# Editing a minibinder against a HicB family protein

The target is a HicB family protein from Alphaproteobacteria.

Target sequence: MTTSLEYMGCTGSVEFSAEDGVFHGRLLAIRDLVTYEADDRHGLTAAFREAVDDYLALVGEDTQRPHDGATSNDAADTS

Starting binder: SVNTYFHPMTAEEIIRVIARMRGAEELARELRERVRGFRRMSLEEKKRVLEEMARDIHRFFRRLFGPAFKRFMMTVRL

Backbone model:
Amino acid sequence: MTTSLEYMGCTGSVEFSAEDGVFHGRLLAIRDLVTYEADDRHGLTAAFREAVDDYLALVGEDTQRPHDGATSNDAADTS
Amino acid sequence: SVNTYFHPMTAEEIIRVIARMRGAEELARELRERVRGFRRMSLEEKKRVLEEMARDIHRFFRRLFGPAFKRFMMTVRL
């Protein structure tokens, strides 16, 4: 397990592609693919956070979850 | 810096968007080949293929827009 990023309850991976010269990663433990790439480590953290914000907003709109908090459910009962 | 973001889409929708871009005909063909048999892949195989697709697209945008293009994000609903 390499370094990971955490933000707003989401965890994301961190890898470096020497072939392409970019840092990249994806959100973990979710069905969908959310991937982010950047030229440097600072940019990767920013891309990760932007990707999380956009994904959570999308999922929240799709489900319209009334429940606030300690748990989330992407199908039926909590957010 | 310049950022590119795809809204949540299917792989097919993303390839269709790319295919409309000027100069992206070869990329679109390569992406279609990369996702051949996608429906039958396991979830992890799908994610690996899509990560490779994202890097192909990012590489294309870097060539098209040059060194100002620094970040790329892609979301695919599965």

Nothing here is measured in a laboratory: all structures and binding effects are computed predictions.

## Trial 1

Q: What does p.His58Val/p.Val76His do to the starting binder?

A: It comes out far behind in the prediction, so the start remains the working design. Originally, His58 in the binder's third helix hydrogen-bonds to target Glu37, while Val76 in its second strand pairs backbones with target Leu33. The variant cannot be placed reliably, leaving its contacts unknown.

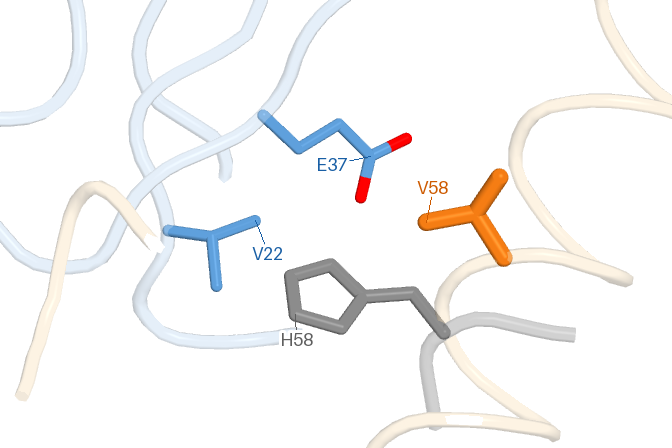
p.His58Val overlaid on the earlier pose near target Val22 and Glu37, with the old side chain gray, the new orange and target residues blue. Throughout, dashed lines are the polar contacts of just the one model drawn; the text counts only contacts that most of the models share.

## Trial 2

Q: How does p.His58Arg fare?

A: It falls behind and is dropped. Arginine forms salt bridges with target Asp20 and Glu37, but the histidine's hydrogen bond goes, as does that between binder Arg55 and target His24. Histidine's compact geometry may matter more here than added charge.

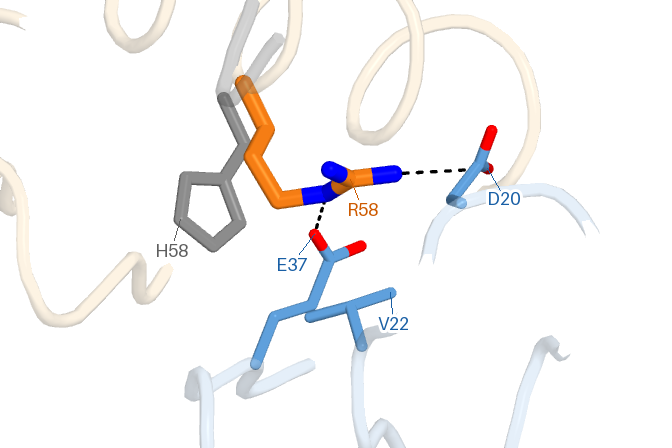
p.His58Arg beside target Asp20, Val22 and Glu37.

## Trial 3

Q: What about p.Pro8Ala/p.Met73Arg?

A: The pair comes out ahead and becomes the working design. In a binder loop, Ala8 rests against target Leu58 as proline did. On the second strand, Arg73 keeps methionine's packing against target Tyr36, Ala47, Glu50 and Ala51, and adds salt bridges to Glu50 and Asp54. A long, positively tipped side chain plausibly suits this acid-lined patch, though neither edit is tested alone.

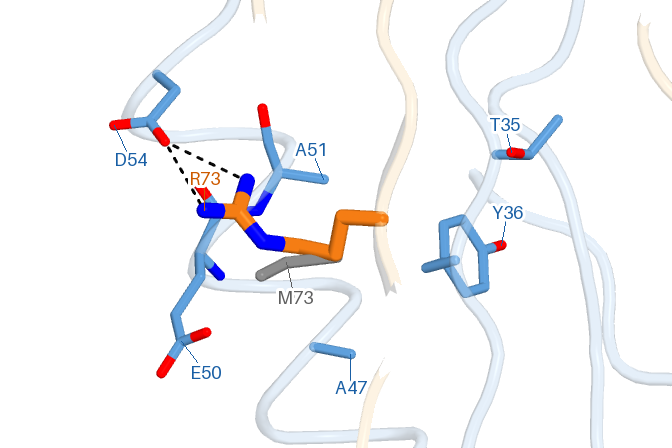
p.Met73Arg among target Tyr36, Ala47, Glu50, Ala51 and Asp54.

## Trial 4

Q: Where does p.Leu43Phe/p.Arg62Gln land?

A: Far behind the working design. In the binder's third helix, Phe43 still meets target Arg31, but Gln62 only grazes target Val22, where arginine packed. Binder Lys47 also loses its hydrogen bonds to the target backbone at Ile30 and Arg31, perhaps disturbed by the bulkier ring nearby.

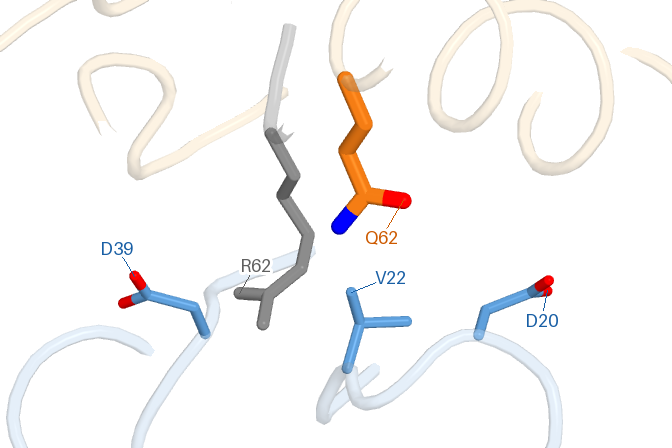
p.Arg62Gln with target Asp20, Val22 and Asp39.

## Trial 5

Q: What happens with p.Phe72Pro?

A: The prediction puts it far behind, and phenylalanine stays. Backbone pairing with target Glu37 survives, but binder His58 slips off target Val22, and binder Arg73 off target Ala47. Proline's constrained backbone may distort the binder strand.

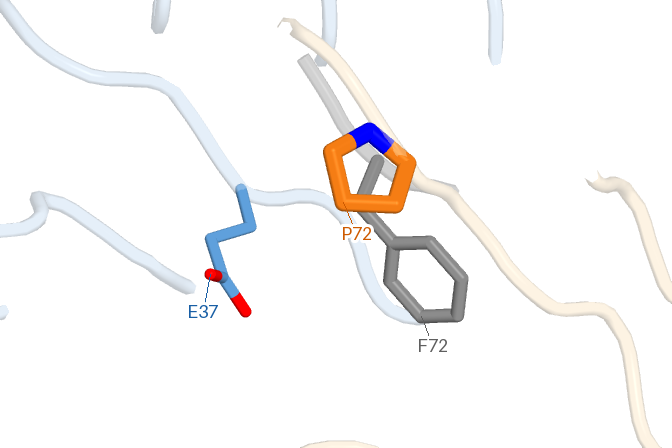
p.Phe72Pro next to target Glu37.

## Trial 6

Q: How does p.Arg73Leu/p.Arg77Glu compare?

A: It trails by a wide margin, so both arginines stay. Binder Leu73 retains only packing against target Ala51, without the salt bridges to Glu50 and Asp54. In the binder's final loop, Glu77 gives up arginine's bridges to target Asp32 and Asp62. Removing positive charge opposite these acids is a likely cost, though each edit's share is unknown.

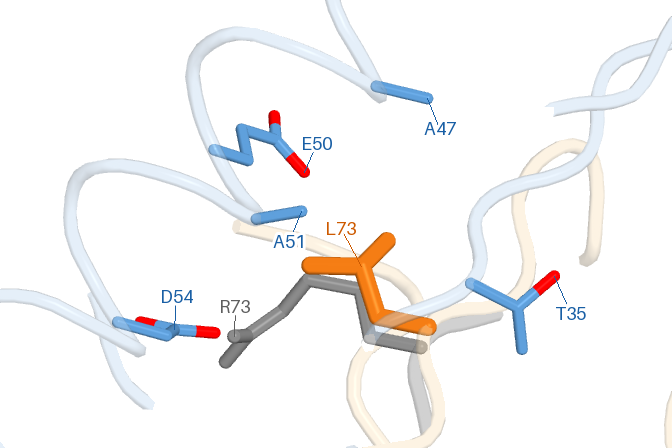
p.Arg73Leu near target Glu50, Ala51 and Asp54, with the old binder overlaid on the new pose.

## Trial 7

Q: What comes of p.Phe72Lys/p.Arg77Thr?

A: This variant finishes far behind and is discarded. Binder Lys72 gains a salt bridge to target Asp39, but the short Thr77 loses those to target Asp32 and Asp62, along with packing against Leu58. Either edit could be responsible.

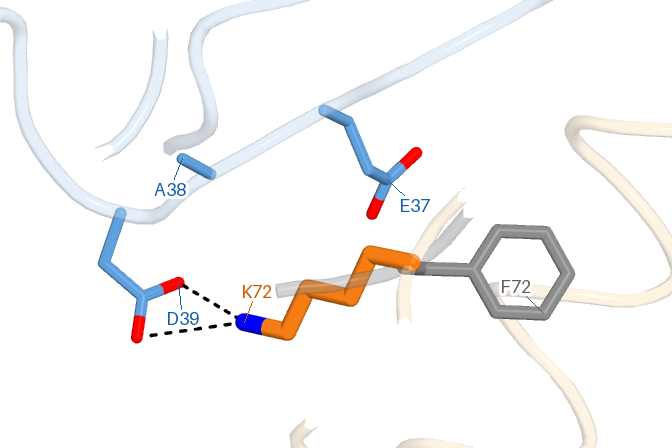
p.Phe72Lys beside target Glu37, Ala38 and Asp39.

## Trial 8

Q: What does p.Ala54His do?

A: It comes out far ahead in the prediction and joins the working design. Alanine, in the binder's third helix, hardly reaches target Thr35 and Glu37, whereas histidine packs against and hydrogen-bonds to both. It seems to fill a gap over the target strand with suitably polar atoms. Nearby contacts rearrange: binder Arg59 gains a salt bridge to target Glu19, while binder Arg55 leaves target Ser17 and His24.

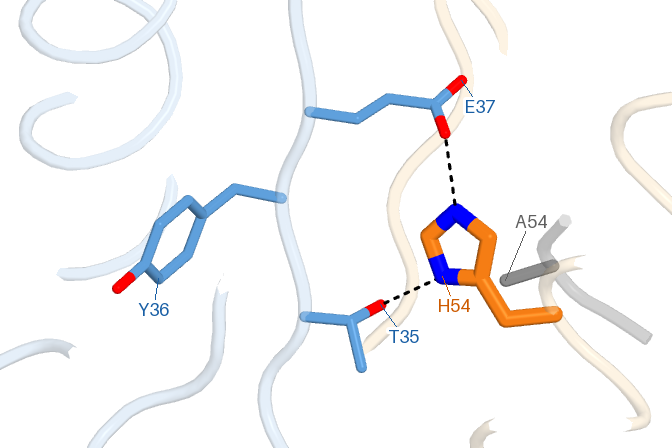
p.Ala54His with target Thr35, Tyr36 and Glu37.

## Trial 9

Q: How does p.Arg71Leu turn out?

A: It lands far behind, so arginine remains. On the binder's second strand, leucine keeps the packing against target Glu37 and adds Ala38, so the contacts do not explain the result. Losing a positive charge near an acidic surface is one possibility.

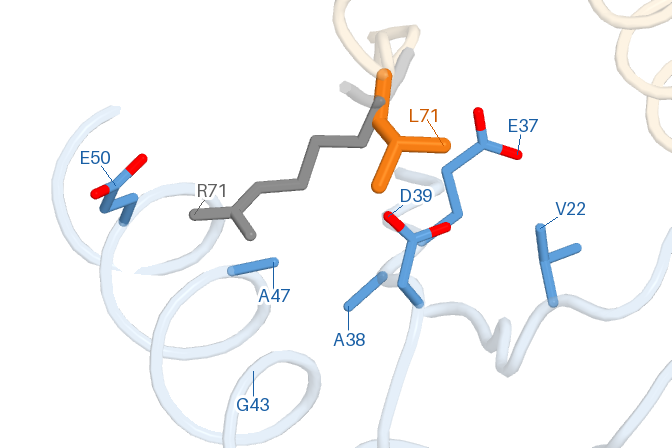
p.Arg71Leu with target Glu37, Ala38, Asp39 and Glu50.

## Trial 10

Q: What follows from p.His54Ala/p.Leu78Gln?

A: The working design stays far ahead of this pair. Binder Ala54 forfeits the hydrogen bonds to target Thr35 and Glu37, undoing trial 8. At the binder's tip, Gln78 loses leucine's backbone hydrogen bonds to target Arg31 and Asp32. The reversal alone could account for the drop, leaving glutamine's effect uncertain.

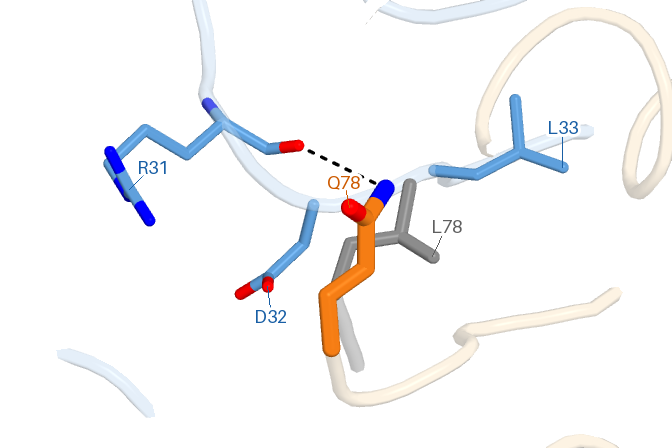
p.Leu78Gln near target Arg31, Asp32 and Leu33.

## Trial 11

Q: And p.Phe6Ala/p.Leu78Glu?

A: It comes out far behind, and neither edit is kept. In the binder's first strand, Ala6 loses the ring's packing against target Ala76. Binder Glu78 makes no lasting contact, where leucine held target Arg31 and Asp32. Repulsion from that aspartate may contribute.

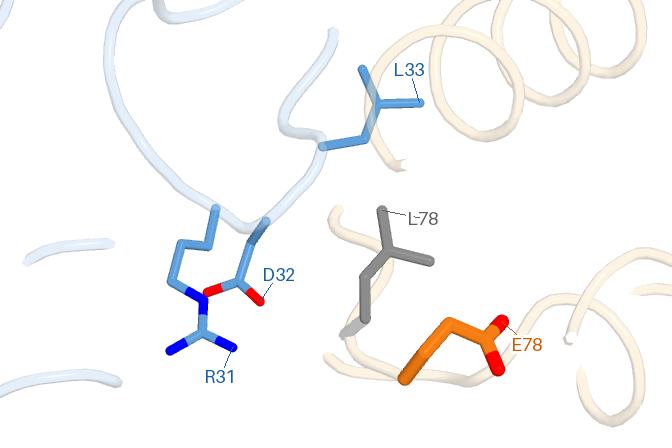
p.Leu78Glu with target Arg31, Asp32 and Leu33.

## Trial 12

Q: Where does p.Thr75Ile leave things?

A: About level in the prediction, so threonine stays. On the binder's second strand, isoleucine still touches target Val34 and also reaches Asp54 and Tyr55. Binder His7, however, loses its contact with target Asp54, so the changes may cancel.

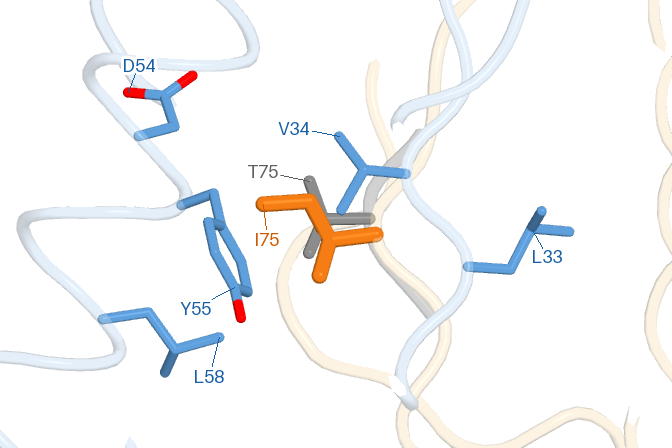
p.Thr75Ile among target Val34, Asp54 and Tyr55.

## Trial 13

Q: What is the effect of p.Glu44Gln/p.Arg71Leu?

A: The pair drops far behind and is set aside. Binder helix position 44 has no stable target contact before or after, and position 71 meets target Glu37 either way. The contacts offer little explanation, but p.Arg71Leu alone produces a large setback in trial 9.

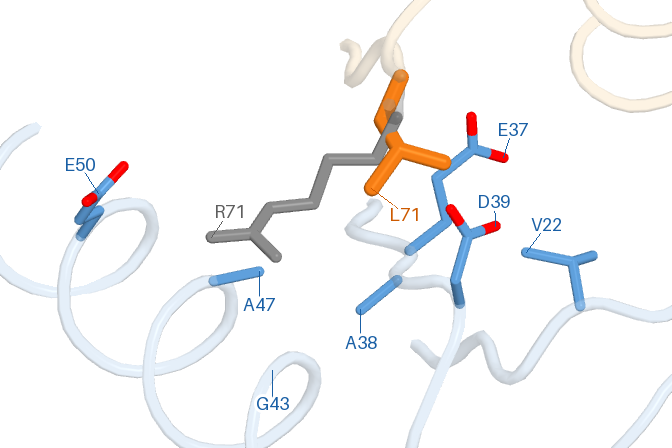
p.Arg71Leu shown with target Glu37, Ala38, Asp39 and Glu50.

## Trial 14

Q: How does p.Asn3Arg/p.Lys70Ser fare?

A: It roughly ties, leaving the working design unchanged. Binder Asn3 only brushes the target's tail, whereas Arg3 pairs backbones with target Asp77 and forms a salt bridge with Glu50. Binder loop position 70 skims target Asp39 with either residue. The added contacts bring no net predicted benefit.

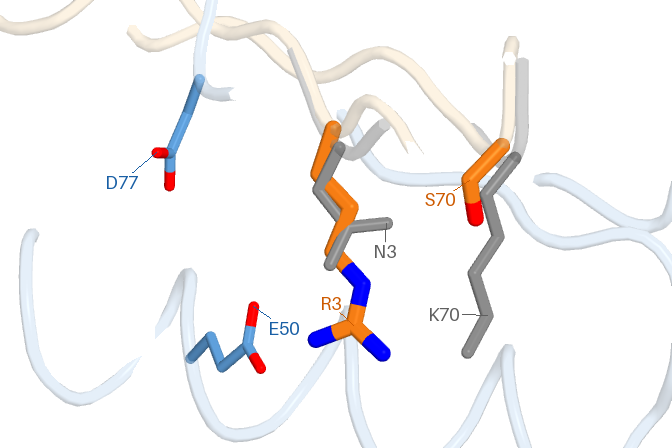
p.Asn3Arg/p.Lys70Ser with target Glu50 and Asp77.

## Trial 15

Q: What about p.Thr4Ile/p.His54Ala?

A: The prediction places it far behind, and both edits are dropped. Binder position 4 remains at the fringe of the target's tail. Binder Ala54 again loses histidine's packing and hydrogen bonds with target Thr35 and Glu37, the likelier cause given trial 8.

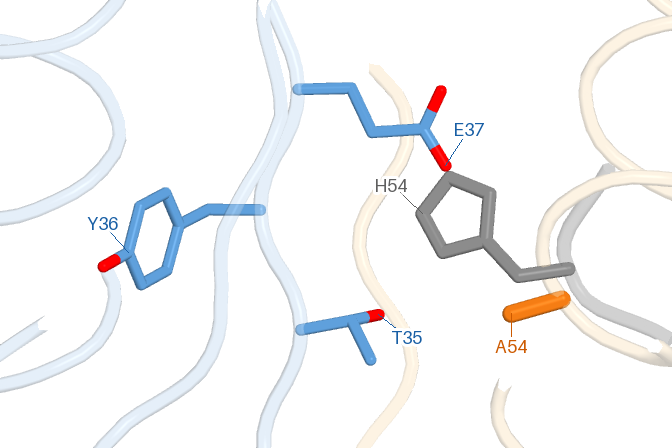
p.His54Ala beside target Thr35, Tyr36 and Glu37.

## Trial 16

Q: What happens with p.Tyr5Trp/p.Arg71His?

A: It comes out behind the working design. In the binder's first strand, Trp5 loses tyrosine's packing against target Asp77. Binder His71 adds packing and hydrogen bonding with target Asp39, but histidine is mostly neutral. That fits a preference for positive charge here, although the tryptophan could also be responsible.

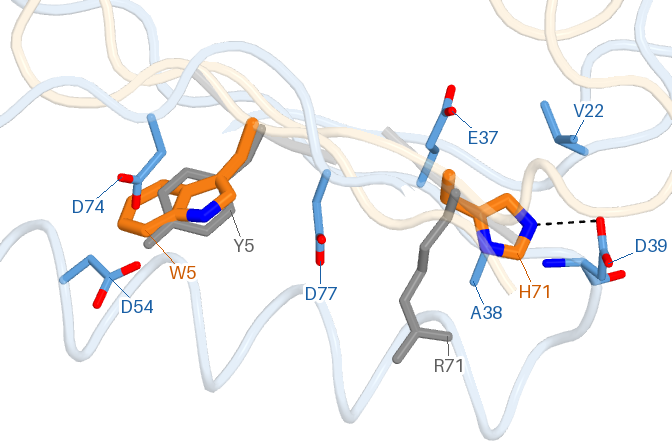
p.Tyr5Trp/p.Arg71His with target Glu37, Asp39, Asp54, Asp74 and Asp77.

## Trial 17

Q: What does p.Phe72Lys do on its own?

A: It ends up far behind and is not adopted. The backbone still bonds to target Glu37, but the binder shifts, and its Arg55 and His58 lose their salt bridge and hydrogen bond to that glutamate. Since proline also falls far behind, the phenylalanine ring may help hold the binder's helix and strand in position.

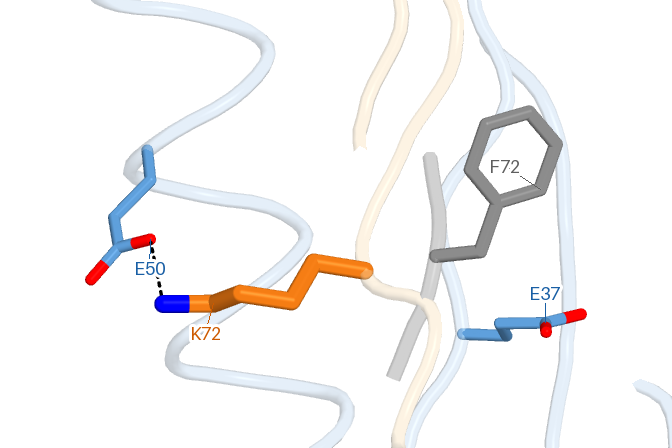
p.Phe72Lys with target Glu37 and Glu50.

## Trial 18

Q: How does p.Glu51Asp compare?

A: The two run about even, and glutamate stays. The shorter acid in the binder's third helix keeps the salt bridge to target Arg26 but no longer touches Leu33. Charge appears to matter more than reach here.

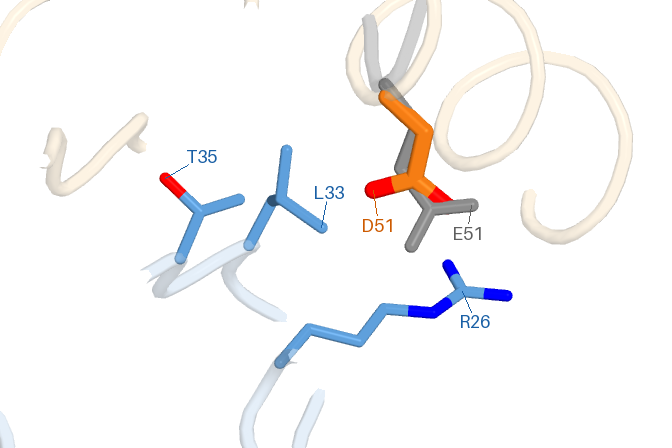
p.Glu51Asp near target Arg26, Leu33 and Thr35.

## Trial 19

Q: Where does p.Met9Asp/p.Phe65Arg land?

A: Behind in the prediction, so neither edit is carried forward. Binder loop position 9 loses a faint contact with target Asn73 and Asp74, while binder helix position 65 has no persistent contact either way. The pose moves, separating binder His7 from target Asp54 and binder Ala8 from target Leu58. Replacing hydrophobic residues with charged ones may unsettle the binder's own packing.

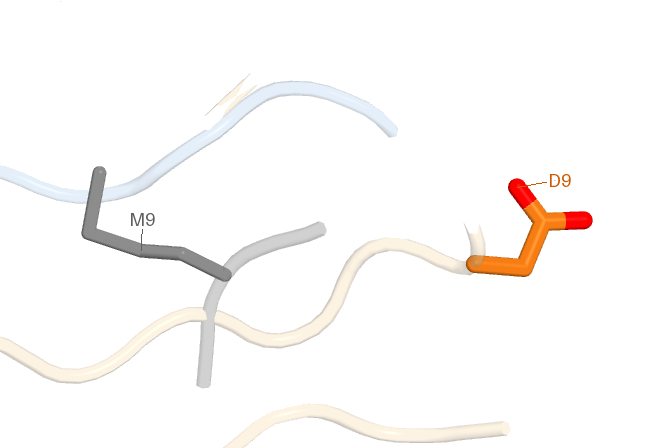
p.Met9Asp with the old binder overlaid on the new pose and no target residue close enough to draw.

## What this target wants from a binder

The best design overall carries p.Pro8Ala/p.Ala54His/p.Met73Arg and comes out far ahead of the start, with a confidently predicted interface.

Final binder: SVNTYFHAMTAEEIIRVIARMRGAEELARELRERVRGFRRMSLEEKKRVLEEMHRDIHRFFRRLFGPAFKRFRMTVRL

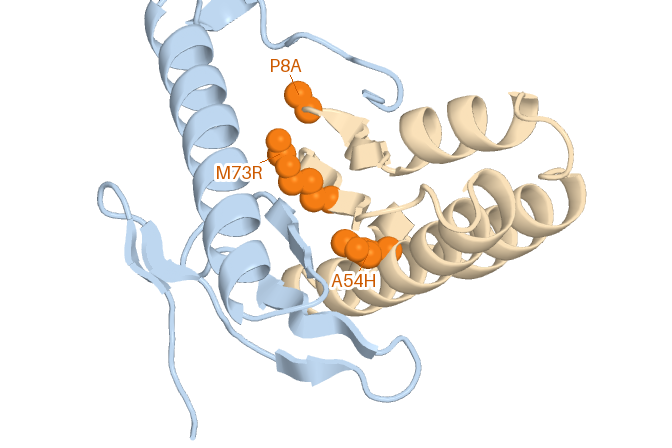
The final complex, with the target pale blue, the binder pale orange and side chains that differ from the start as orange spheres.

The predictions favor a binder strand whose backbone, at Phe72, Met74 and Val76, bonds to target Glu37, Thr35 and Leu33, with a helix lying alongside. On that helix they favor histidines at 54 and 58, both hydrogen-bonding to target Glu37. Binder His54 also bonds to target Thr35 and is the clearest single gain.

They also favor positive charge facing the target's acids: binder Arg55 and Arg59 near target Asp20, binder Arg73 against target Asp54, and binder Arg77 between target Asp32 and Asp62. Arginine is preferred at binder position 71 too, although its contacts do not show why. Opposite target Arg26, either acid serves at binder position 51. The target loop around Arg31 is held by binder Leu43, Lys47 and Leu78, and several trailing variants loosen that hold.

The changes to avoid, by these predictions, are proline or lysine at binder position 72, leucine at 71, arginine at 58 and alanine at 54. Paired edits also caution, less directly, against replacing Arg77 or making Leu78 polar. Extra contacts alone, as at binder positions 3 and 75, do not guarantee stronger predicted binding.